Client: An aspartate on a target helix sits against the CDR2 loop of my nanobody. The target is an archaeal DUF86 domain-containing protein.

Target sequence: MNRDYKLFIEDIKKSIEQIEKYVRDISEEGFKRDLKIQDAVIRRLEIIGEASKKIPKSVRNVNKHINWEALSRYRDFIVHSYFEASLNRIWKRAKEELPKLKDDFKNIKLL

Starting nanobody: QVQLQESGGGLVQPGGSLRLSCAASGFTKLYPLDYWVRQAPEKGLEWVSTILYYSGATYYKDSVKGRFTVSRDNAKNTLYLQMNSLKPEDAAQYYCAKVSRSDDDYGSFSDSRGQGTQVTVSS

This is the structural model for those sequences.
């Protein structure tokens, strides 16, 4: 078993917490006007996606309440030619999806 | 309106290197992302690389990761793509792109591409 996966779990948890802090007190319009916050959120979403790919199948199999496939695609926004559509999806992910993901990782089973 | 001019393409042998440049002018707003995209004959546009404005974080299509390096010189308003270990499948017209954002319109962004620069890899 790869012992290093616990560090990737912590990277995911920390990144969720940081995004939550970044967007706590801003509106969607404020987010779309703030390049610094956009950059910070984009970077944290990429960390989540890449770290999730490094979680062993054995750990993923005992944590099926987590949608691992969806996490692995968290950086797909960077392949879009229409950045405004990407900003809408990034905002929805940060404000609507990550609170649920935080709860999912709260009870993660480690091997 | 932003104006983009790509340069640095040419003919190389497999394994060779090229450095593409993208000079930008006419900026009126900040852009969060700079892209490199490419188009081979009879194919659609293919994303190659992205660099974020504030952090400078870089992202690559898997097939070019480790061979290509995107960078930006903000003082010169110039984006670069260093291409090493070139393969026949990398042959394409290469474009840089920026997504502009209207202060009064969140529906769409205009982006501009120049004429592109041709990369040809002899077999």
């Amino acid at each position: 078993m790869n012992r290093d996966y616990k560090l990737f779990i912590e990277d995911i948890k920390k990144s969720i917490e940081q995004i939550e802090k970044y967007v706590r007190d801003i509106s969607e319009e404020g987010f779309k006007r703030d390049l610094k916050i956009q950059d910070a959120v984009i970077r944290r979403l990429e960390i989540i996606g890449e770290a999730s790919k490094k979680i062993p199948k054995s750990v993923r199999n005992v944590n099926k309440h987590i949608n691992w496939e969806a996490l692995s695609r968290y950086r797909d926004f960077i392949v879009h030619s229409y950045f405004e559509a990407s900003l809408n999806r990034i905002w929805k992910r940060a404000k609507e999806e990550l609170p649920k993901l935080k709860d999912d990782f709260k009870n993660i089973k480690l091997l | 309106q932003v104006q983009l001019q790509e340069s640095g393409g040419g003919l190389v042998q497999p394994g060779g290197s090229l450095r593409l440049s993208c000079a930008a002018s006419g900026f009126t707003k900040l852009y969060p992302l700079d892209y490199w995209v490419r188009q081979a004959p009879e194919k659609g546009l293919e994303w190659v690389s992205t660099i974020l404005y504030y952090s400078g974080a870089t992202y690559y299509k898997d097939s070019v990761k480790g061979r290509f390096t995107v960078s930006r010189d903000n003082a010169k308003n110039t984006l670069y793509l260093q291409m090493n270990s070139l393969k026949p499948e990398d042959a394409a017209q290469y474009y840089c792109a920026k997504v502009s954002r209207s202060d009064d319109d969140y529906g769409s962004f205009s982006d501009s591409r120049g004429q592109g620069t041709q990369v040809t890899v002899s077999s």

Consultant: That is target D39, which hydrogen-bonds to binder Y54 and S55, numbering sequentially along each chain rather than by an antibody scheme. Every structure and effect on binding here is computed, not measured. Each mutant is made from, and compared with, the best design so far, the incumbent.

Client: Does Y53D reduce how well the binder holds onto the target?

Consultant: Yes, the predicted hold is greatly reduced. Binder Y53 rests against target L35, and with aspartate no reliable pose emerges. A short, charged side chain probably makes a poor partner for leucine.

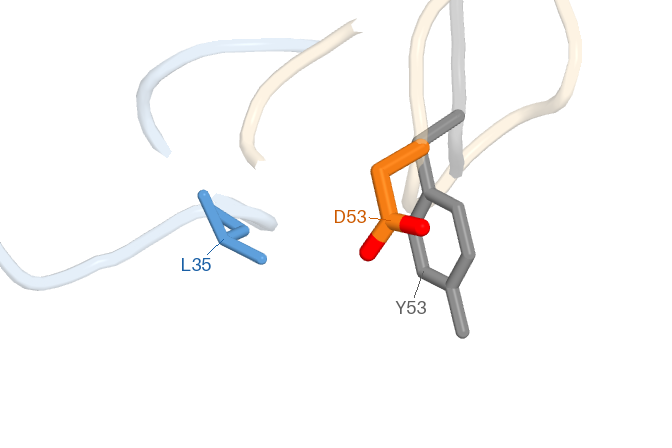
Y53D near target L35, with the old side chain gray, the new one orange and target residues blue. These views use one predicted model apiece and draw its polar contacts as dashes; a bond that most other predictions lack is treated as absent in the text.

Client: Would you expect L52P to help the binder engage?

Consultant: No, it should hinder engagement severely. This CDR2 leucine lies against target D39 and I42, while the mutant has no dependable placement. Proline may both remove packing and distort the loop.

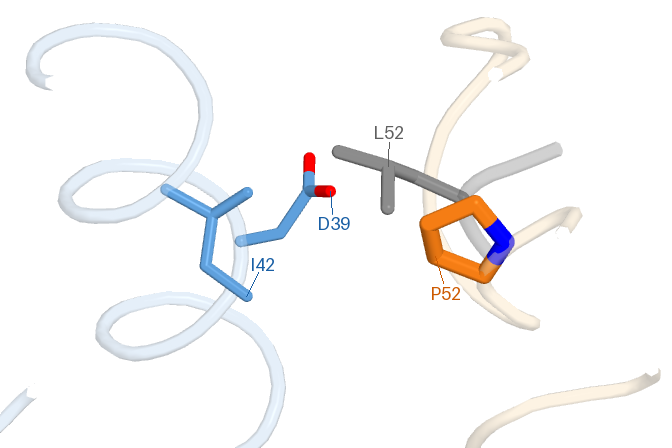
L52P beside target D39 and I42.

Client: Does L30V+L33I+L52F weaken or strengthen the association?

Consultant: It is predicted to weaken it greatly, leaving no convincing pose. Beforehand, binder L30 touches target L35, binder L33 has no steady partner, and binder L52 meets target D39 and I42. Phenylalanine may crowd that spot, but the mutations cannot be separated.

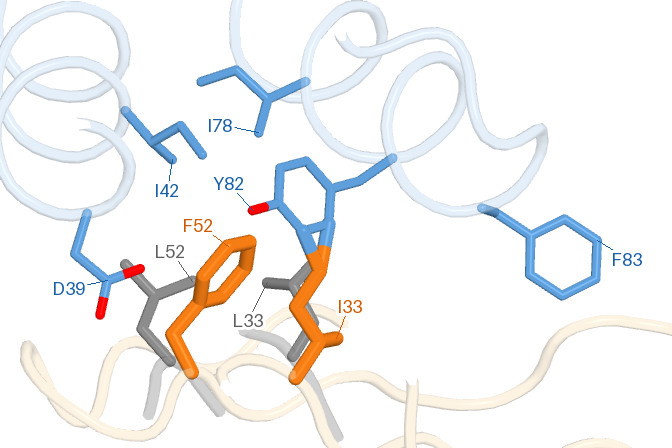
L52F and L33I with target D39, I42, I78, Y82 and F83.

Client: Does Y35F loosen the hold?

Consultant: No, the modelled hold becomes firmer, and this mutant becomes the incumbent. The CDR1 tyrosine only grazes target F77 and I78; phenylalanine settles against target S81 in a shifted pose. Losing the hydroxyl may let the ring sit more comfortably.

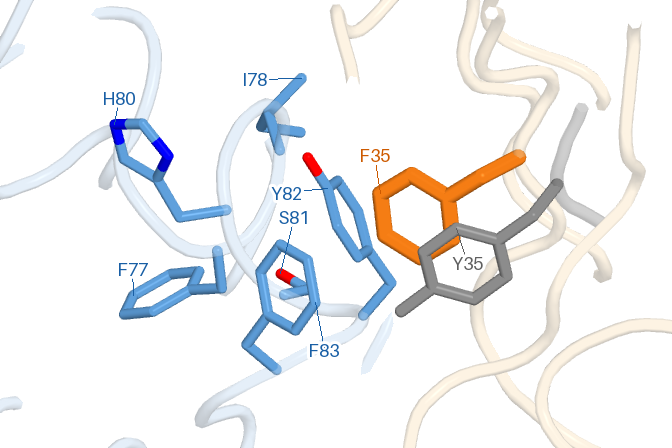
Y35F among target F77, I78, H80, S81, Y82 and F83.

Client: Should L52N help engagement?

Consultant: No, it should hinder it badly. Binder L52 now contacts target D39, I42 and R43, and asparagine yields no credible pose. Since it is similar in size but polar, leucine's hydrophobic surface seems to matter.

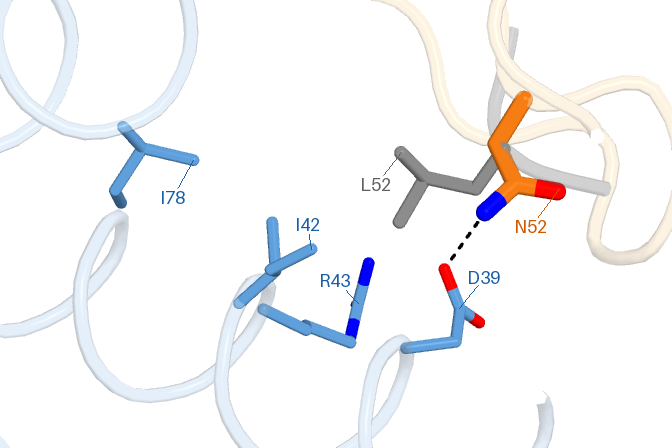
L52N with target D39, I42, R43 and I78.

Client: Does P32L+F109W+D111V weaken or strengthen the association?

Consultant: It strengthens the predicted association, and all three mutations carry forward. The pose shifts, and binder residue 32 in CDR1 trades target L35 for I42 and F77. In CDR3, neither old residue has a steady contact, whereas W109 reaches target L35, A85 and L87, and V111 meets target Y82. Binder Y106 also picks up target R33. Broader hydrophobic packing probably helps, though no single mutation can take the credit.

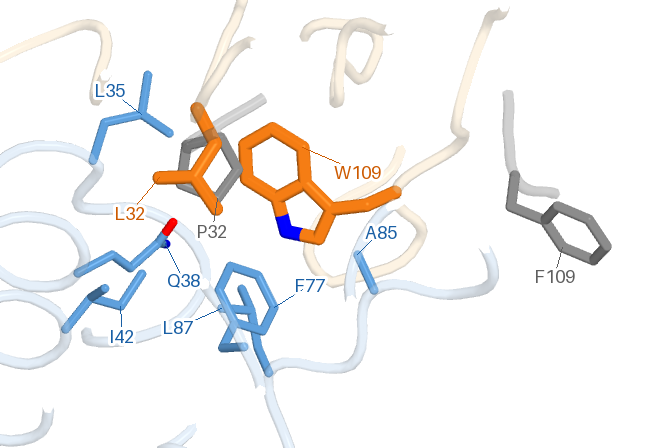
P32L and F109W with target L35, Q38, I42, F77, A85 and L87.

Client: Does S55N reduce the hold?

Consultant: Yes, the computed hold falls sharply, with no trustworthy pose. Binder S55 hydrogen-bonds to target D39 through both backbone and hydroxyl, and touches target R43. Asparagine is also polar, but may be too long for that geometry.

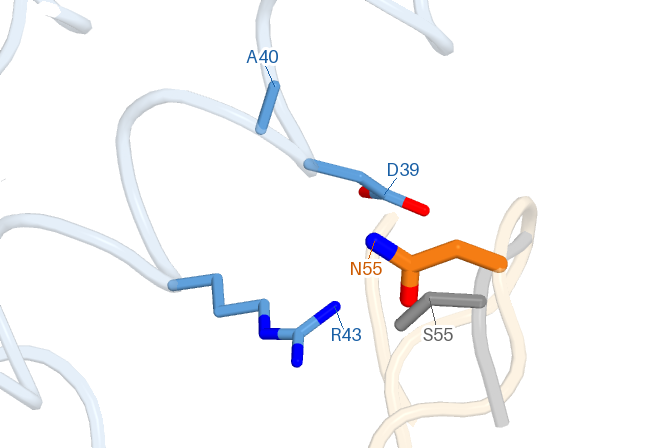
S55N beside target D39, A40 and R43.

Client: Would you expect L33H to help?

Consultant: No, it should hinder engagement greatly. Binder L33 leans on target F77, while histidine merely brushes target D39, I42 and S81. As the pose moves, binder L32 leaves target I42 and F77, and framework W47 loses its hydrogen bond to the target I78 backbone. A polar ring apparently unsettles this hydrophobic cluster.

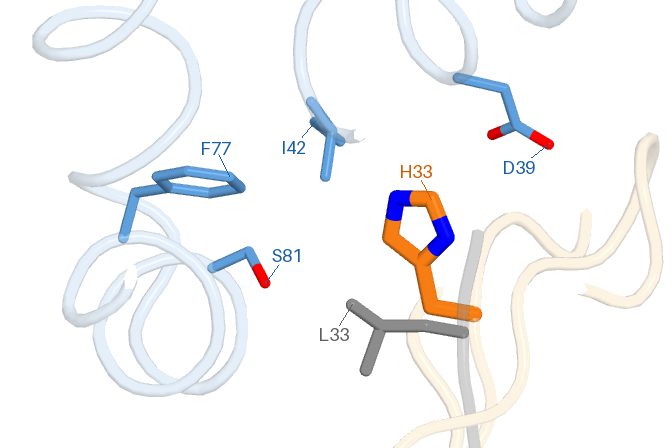
L33H with target D39, I42, F77 and S81.

Client: Does F35Y+Y53Q+D103K weaken or strengthen the association?

Consultant: It is predicted to do neither, so the incumbent stays. Binder residue 35 keeps target S81 and swaps Y82 for F83. Binder residue 53 skims target D39 either way, and 103 remains without a steady partner. Contacts gained and lost elsewhere may cancel out.

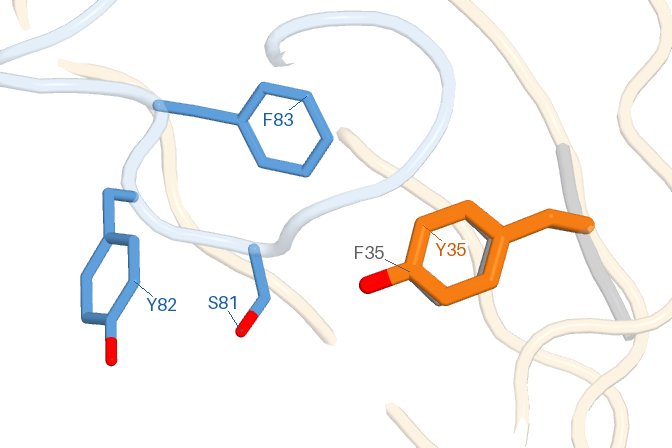
F35Y beside target S81, Y82 and F83.

Client: Does R101E loosen the hold?

Consultant: Yes, the predicted hold is reduced. This CDR3 arginine lightly touches target K32, R33 and L35; glutamate grazes only the last. Binder S55 loses target R43 and binder W109 loses target L35, but other contacts form, so the cause is unclear.

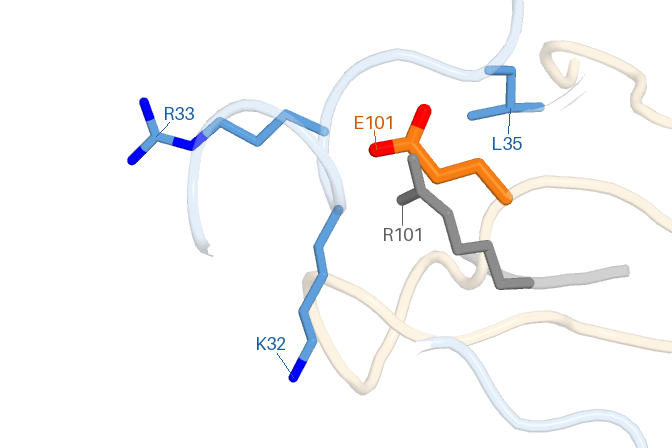
R101E near target K32, R33 and L35.

Client: Should A57S help the binder engage?

Consultant: No, modelled engagement seems unaffected, and alanine stays. Either CDR2 residue sits against target R43, suggesting room for a hydroxyl but no reward for it.

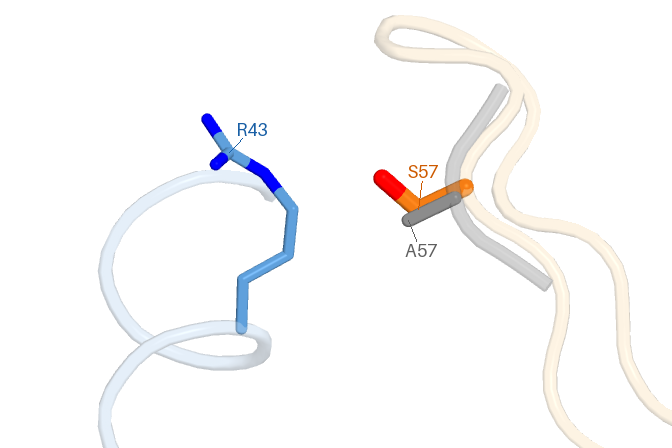
A57S beside target R43.

Client: Does S55H+Y59L weaken or strengthen the association?

Consultant: It weakens the computed association greatly. Histidine keeps the backbone hydrogen bond to target D39 but lacks serine's side-chain bond. Binder Y59, also in CDR2, spans target E46 and I78, whereas leucine retains only E46. The pose shifts and CDR1 loses packing against target F77 and S81. Either mutation could be responsible.

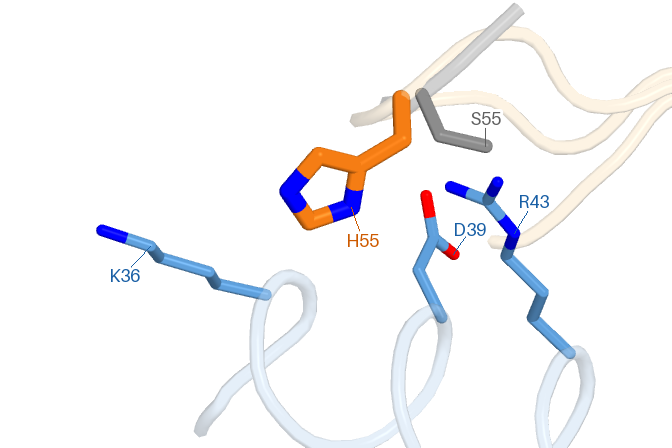
S55H with target K36, D39 and R43.

Client: Does L32T+Y54S+Y59R reduce the hold?

Consultant: Yes, the predicted hold drops steeply, and no reliable pose remains. In the incumbent, binder L32 covers target I42 and F77, binder Y54 covers target K36 and D39, and binder Y59 covers target E46 and I78. Smaller or charged replacements plausibly sacrifice too much packing together.

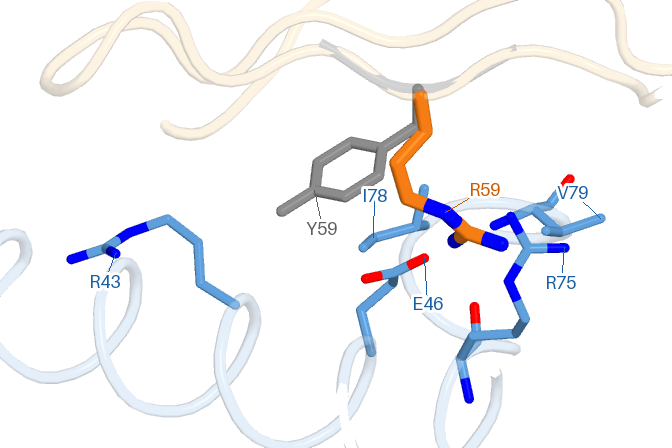
Y59R, laid onto the incumbent's pose, with target R43, E46, R75, I78 and V79.

Client: Would you expect A57D+Y106W to help?

Consultant: No, it should hinder engagement severely. Aspartate turns alanine's contact with target R43 into a salt bridge, and tryptophan touches target R33 as tyrosine does. However, binder L52 and S55 lose target R43, and the S55 hydroxyl loses target D39. The new charge pair may come at its neighbours' expense, though tryptophan could contribute.

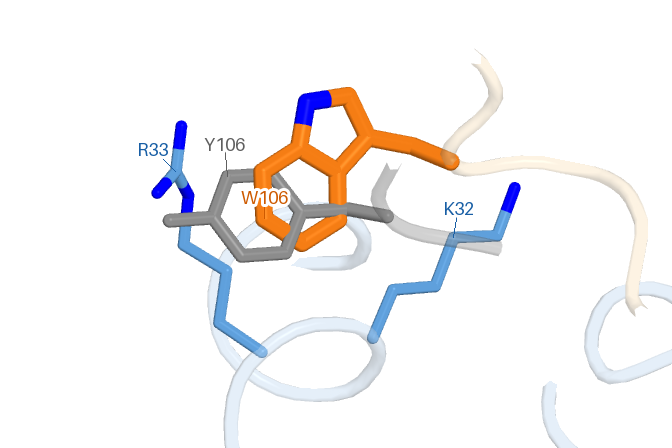
Y106W beside target K32 and R33.

Client: Does T50I+S55Y weaken or strengthen the association?

Consultant: It is expected to weaken it greatly, with no dependable placement. In CDR2, T50 hydrogen-bonds to the target I78 backbone and S55 to target D39. Isoleucine has no hydroxyl and tyrosine holds its own much farther out, so both anchors may suffer.

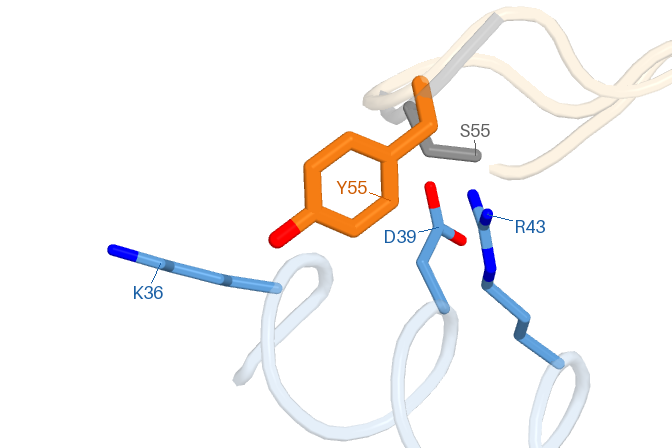
S55Y with target K36, D39 and R43.

Client: Does Y59N+G107F loosen the hold?

Consultant: Yes, the modelled hold is reduced. Binder residue 59 keeps target E46 but exchanges I78 for R75. In CDR3, phenylalanine reaches target K32 where glycine has no steady contact. CDR1 meanwhile loses packing against target F77 and S81, which may outweigh the gains.

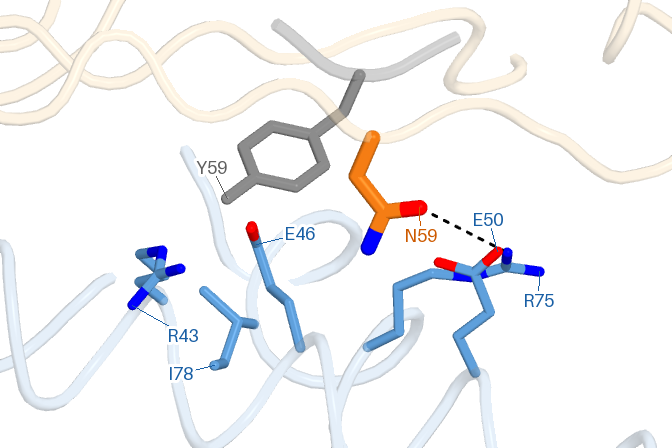
Y59N with target R43, E46, E50, R75 and I78.

Client: Should S55T+Y59K help engagement?

Consultant: No, it should hinder it badly, leaving no credible pose. Threonine's extra methyl may disturb serine's fit at target D39, and lysine lacks the ring that lies across target E46 and I78. Their separate effects are unknown.

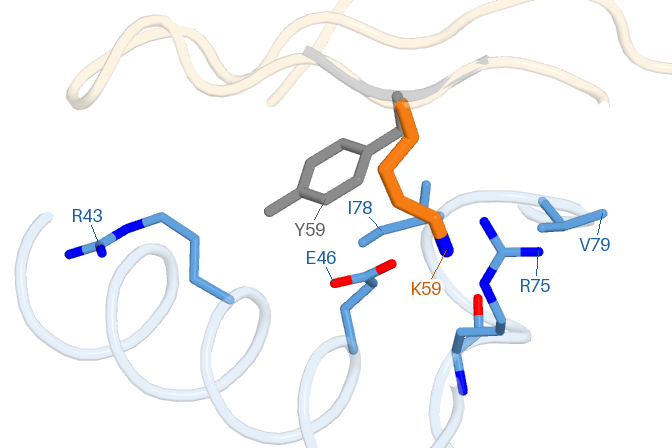
Y59K, laid onto the incumbent's pose, with target R43, E46, R75, I78 and V79.

Client: Does G107P+W109V weaken or strengthen the association?

Consultant: It strengthens the predicted association, giving a new incumbent. Proline gains target K32 and may stiffen CDR3. Valine keeps target A85 and L87 but gives up L35, which binder L32 now reaches along with target Q38 and D39. Together they prevail even though binder W47 loses its bond to target I78, binder L52 leaves target I42, and binder S55 leaves target R43.

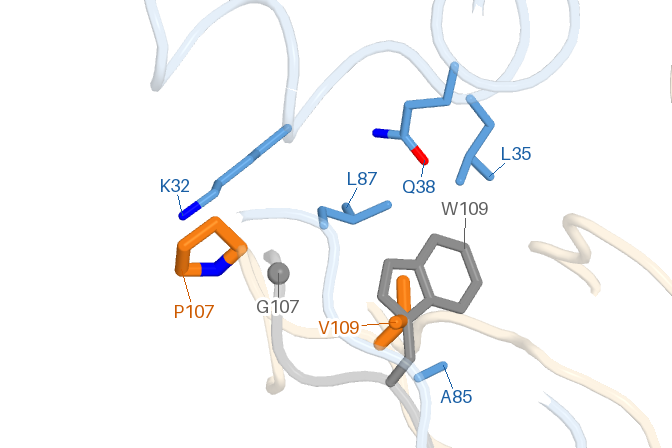
W109V and G107P with target K32, L35, Q38, A85 and L87.

Client: Does S55L+Y106M reduce the hold?

Consultant: Yes, the computed hold is much reduced. Leucine touches target D39 and A40 and keeps the backbone bond, but cannot replace serine's hydroxyl. Methionine only skims target R33, where tyrosine both packs and hydrogen-bonds. Binder L32 also loses target D39, I42 and F77, so polar and hydrophobic losses probably combine.

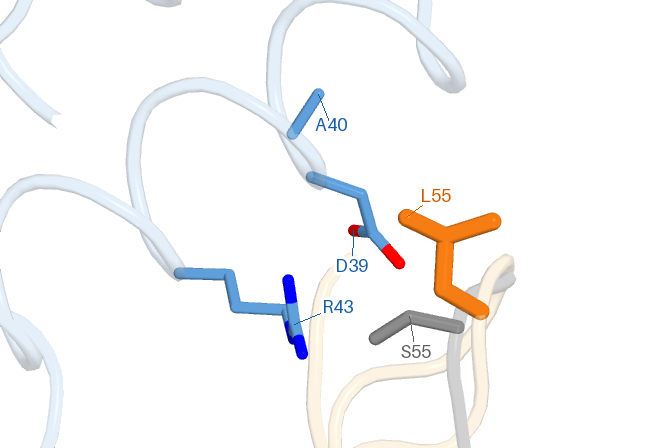
S55L beside target D39, A40 and R43.

Client: Which design is best overall?

Consultant: The one carrying P32L+Y35F+G107P+F109V+D111V. It is predicted to bind far better than the start, with a confidently modelled interface.

Final sequence: QVQLQESGGGLVQPGGSLRLSCAASGFTKLYLLDFWVRQAPEKGLEWVSTILYYSGATYYKDSVKGRFTVSRDNAKNTLYLQMNSLKPEDAAQYYCAKVSRSDDDYPSVSVSRGQGTQVTVSS

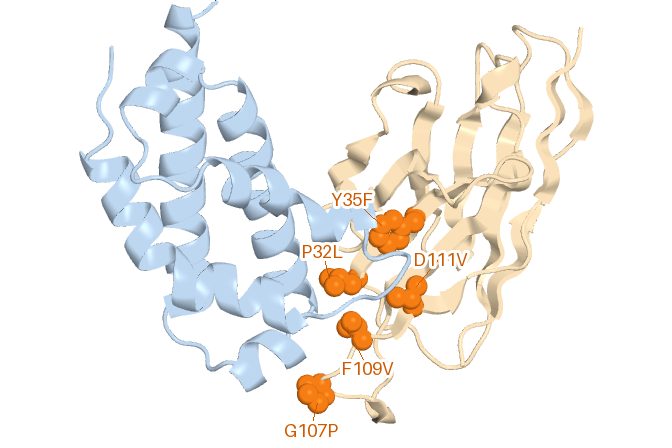
The final complex, with the target pale blue, the binder pale orange and side chains that differ from the start as orange spheres.

Client: What does this target want from a binder?

Consultant: The predictions favor a close CDR2 fit around target D39: serine at binder position 55 for hydrogen bonds, leucine at 52 for packing, and a small, neutral residue at 57. Binder T50, Y54 and Y59 look worth keeping, though they change only in combinations.

They also favor hydrophobic coverage, with binder L32 and L33 on target F77, binder F35 and V111 on target Y82, and binder V109 on target A85 and L87. Binder P107 and Y106 extend the interface to target K32 and R33.

They disfavor larger residues at binder position 55, proline or asparagine at 52, histidine at 33, glutamate at 101 and, in the starting pose, aspartate at 53. Even a new salt bridge seems a poor trade when the bonding around target D39 is disturbed.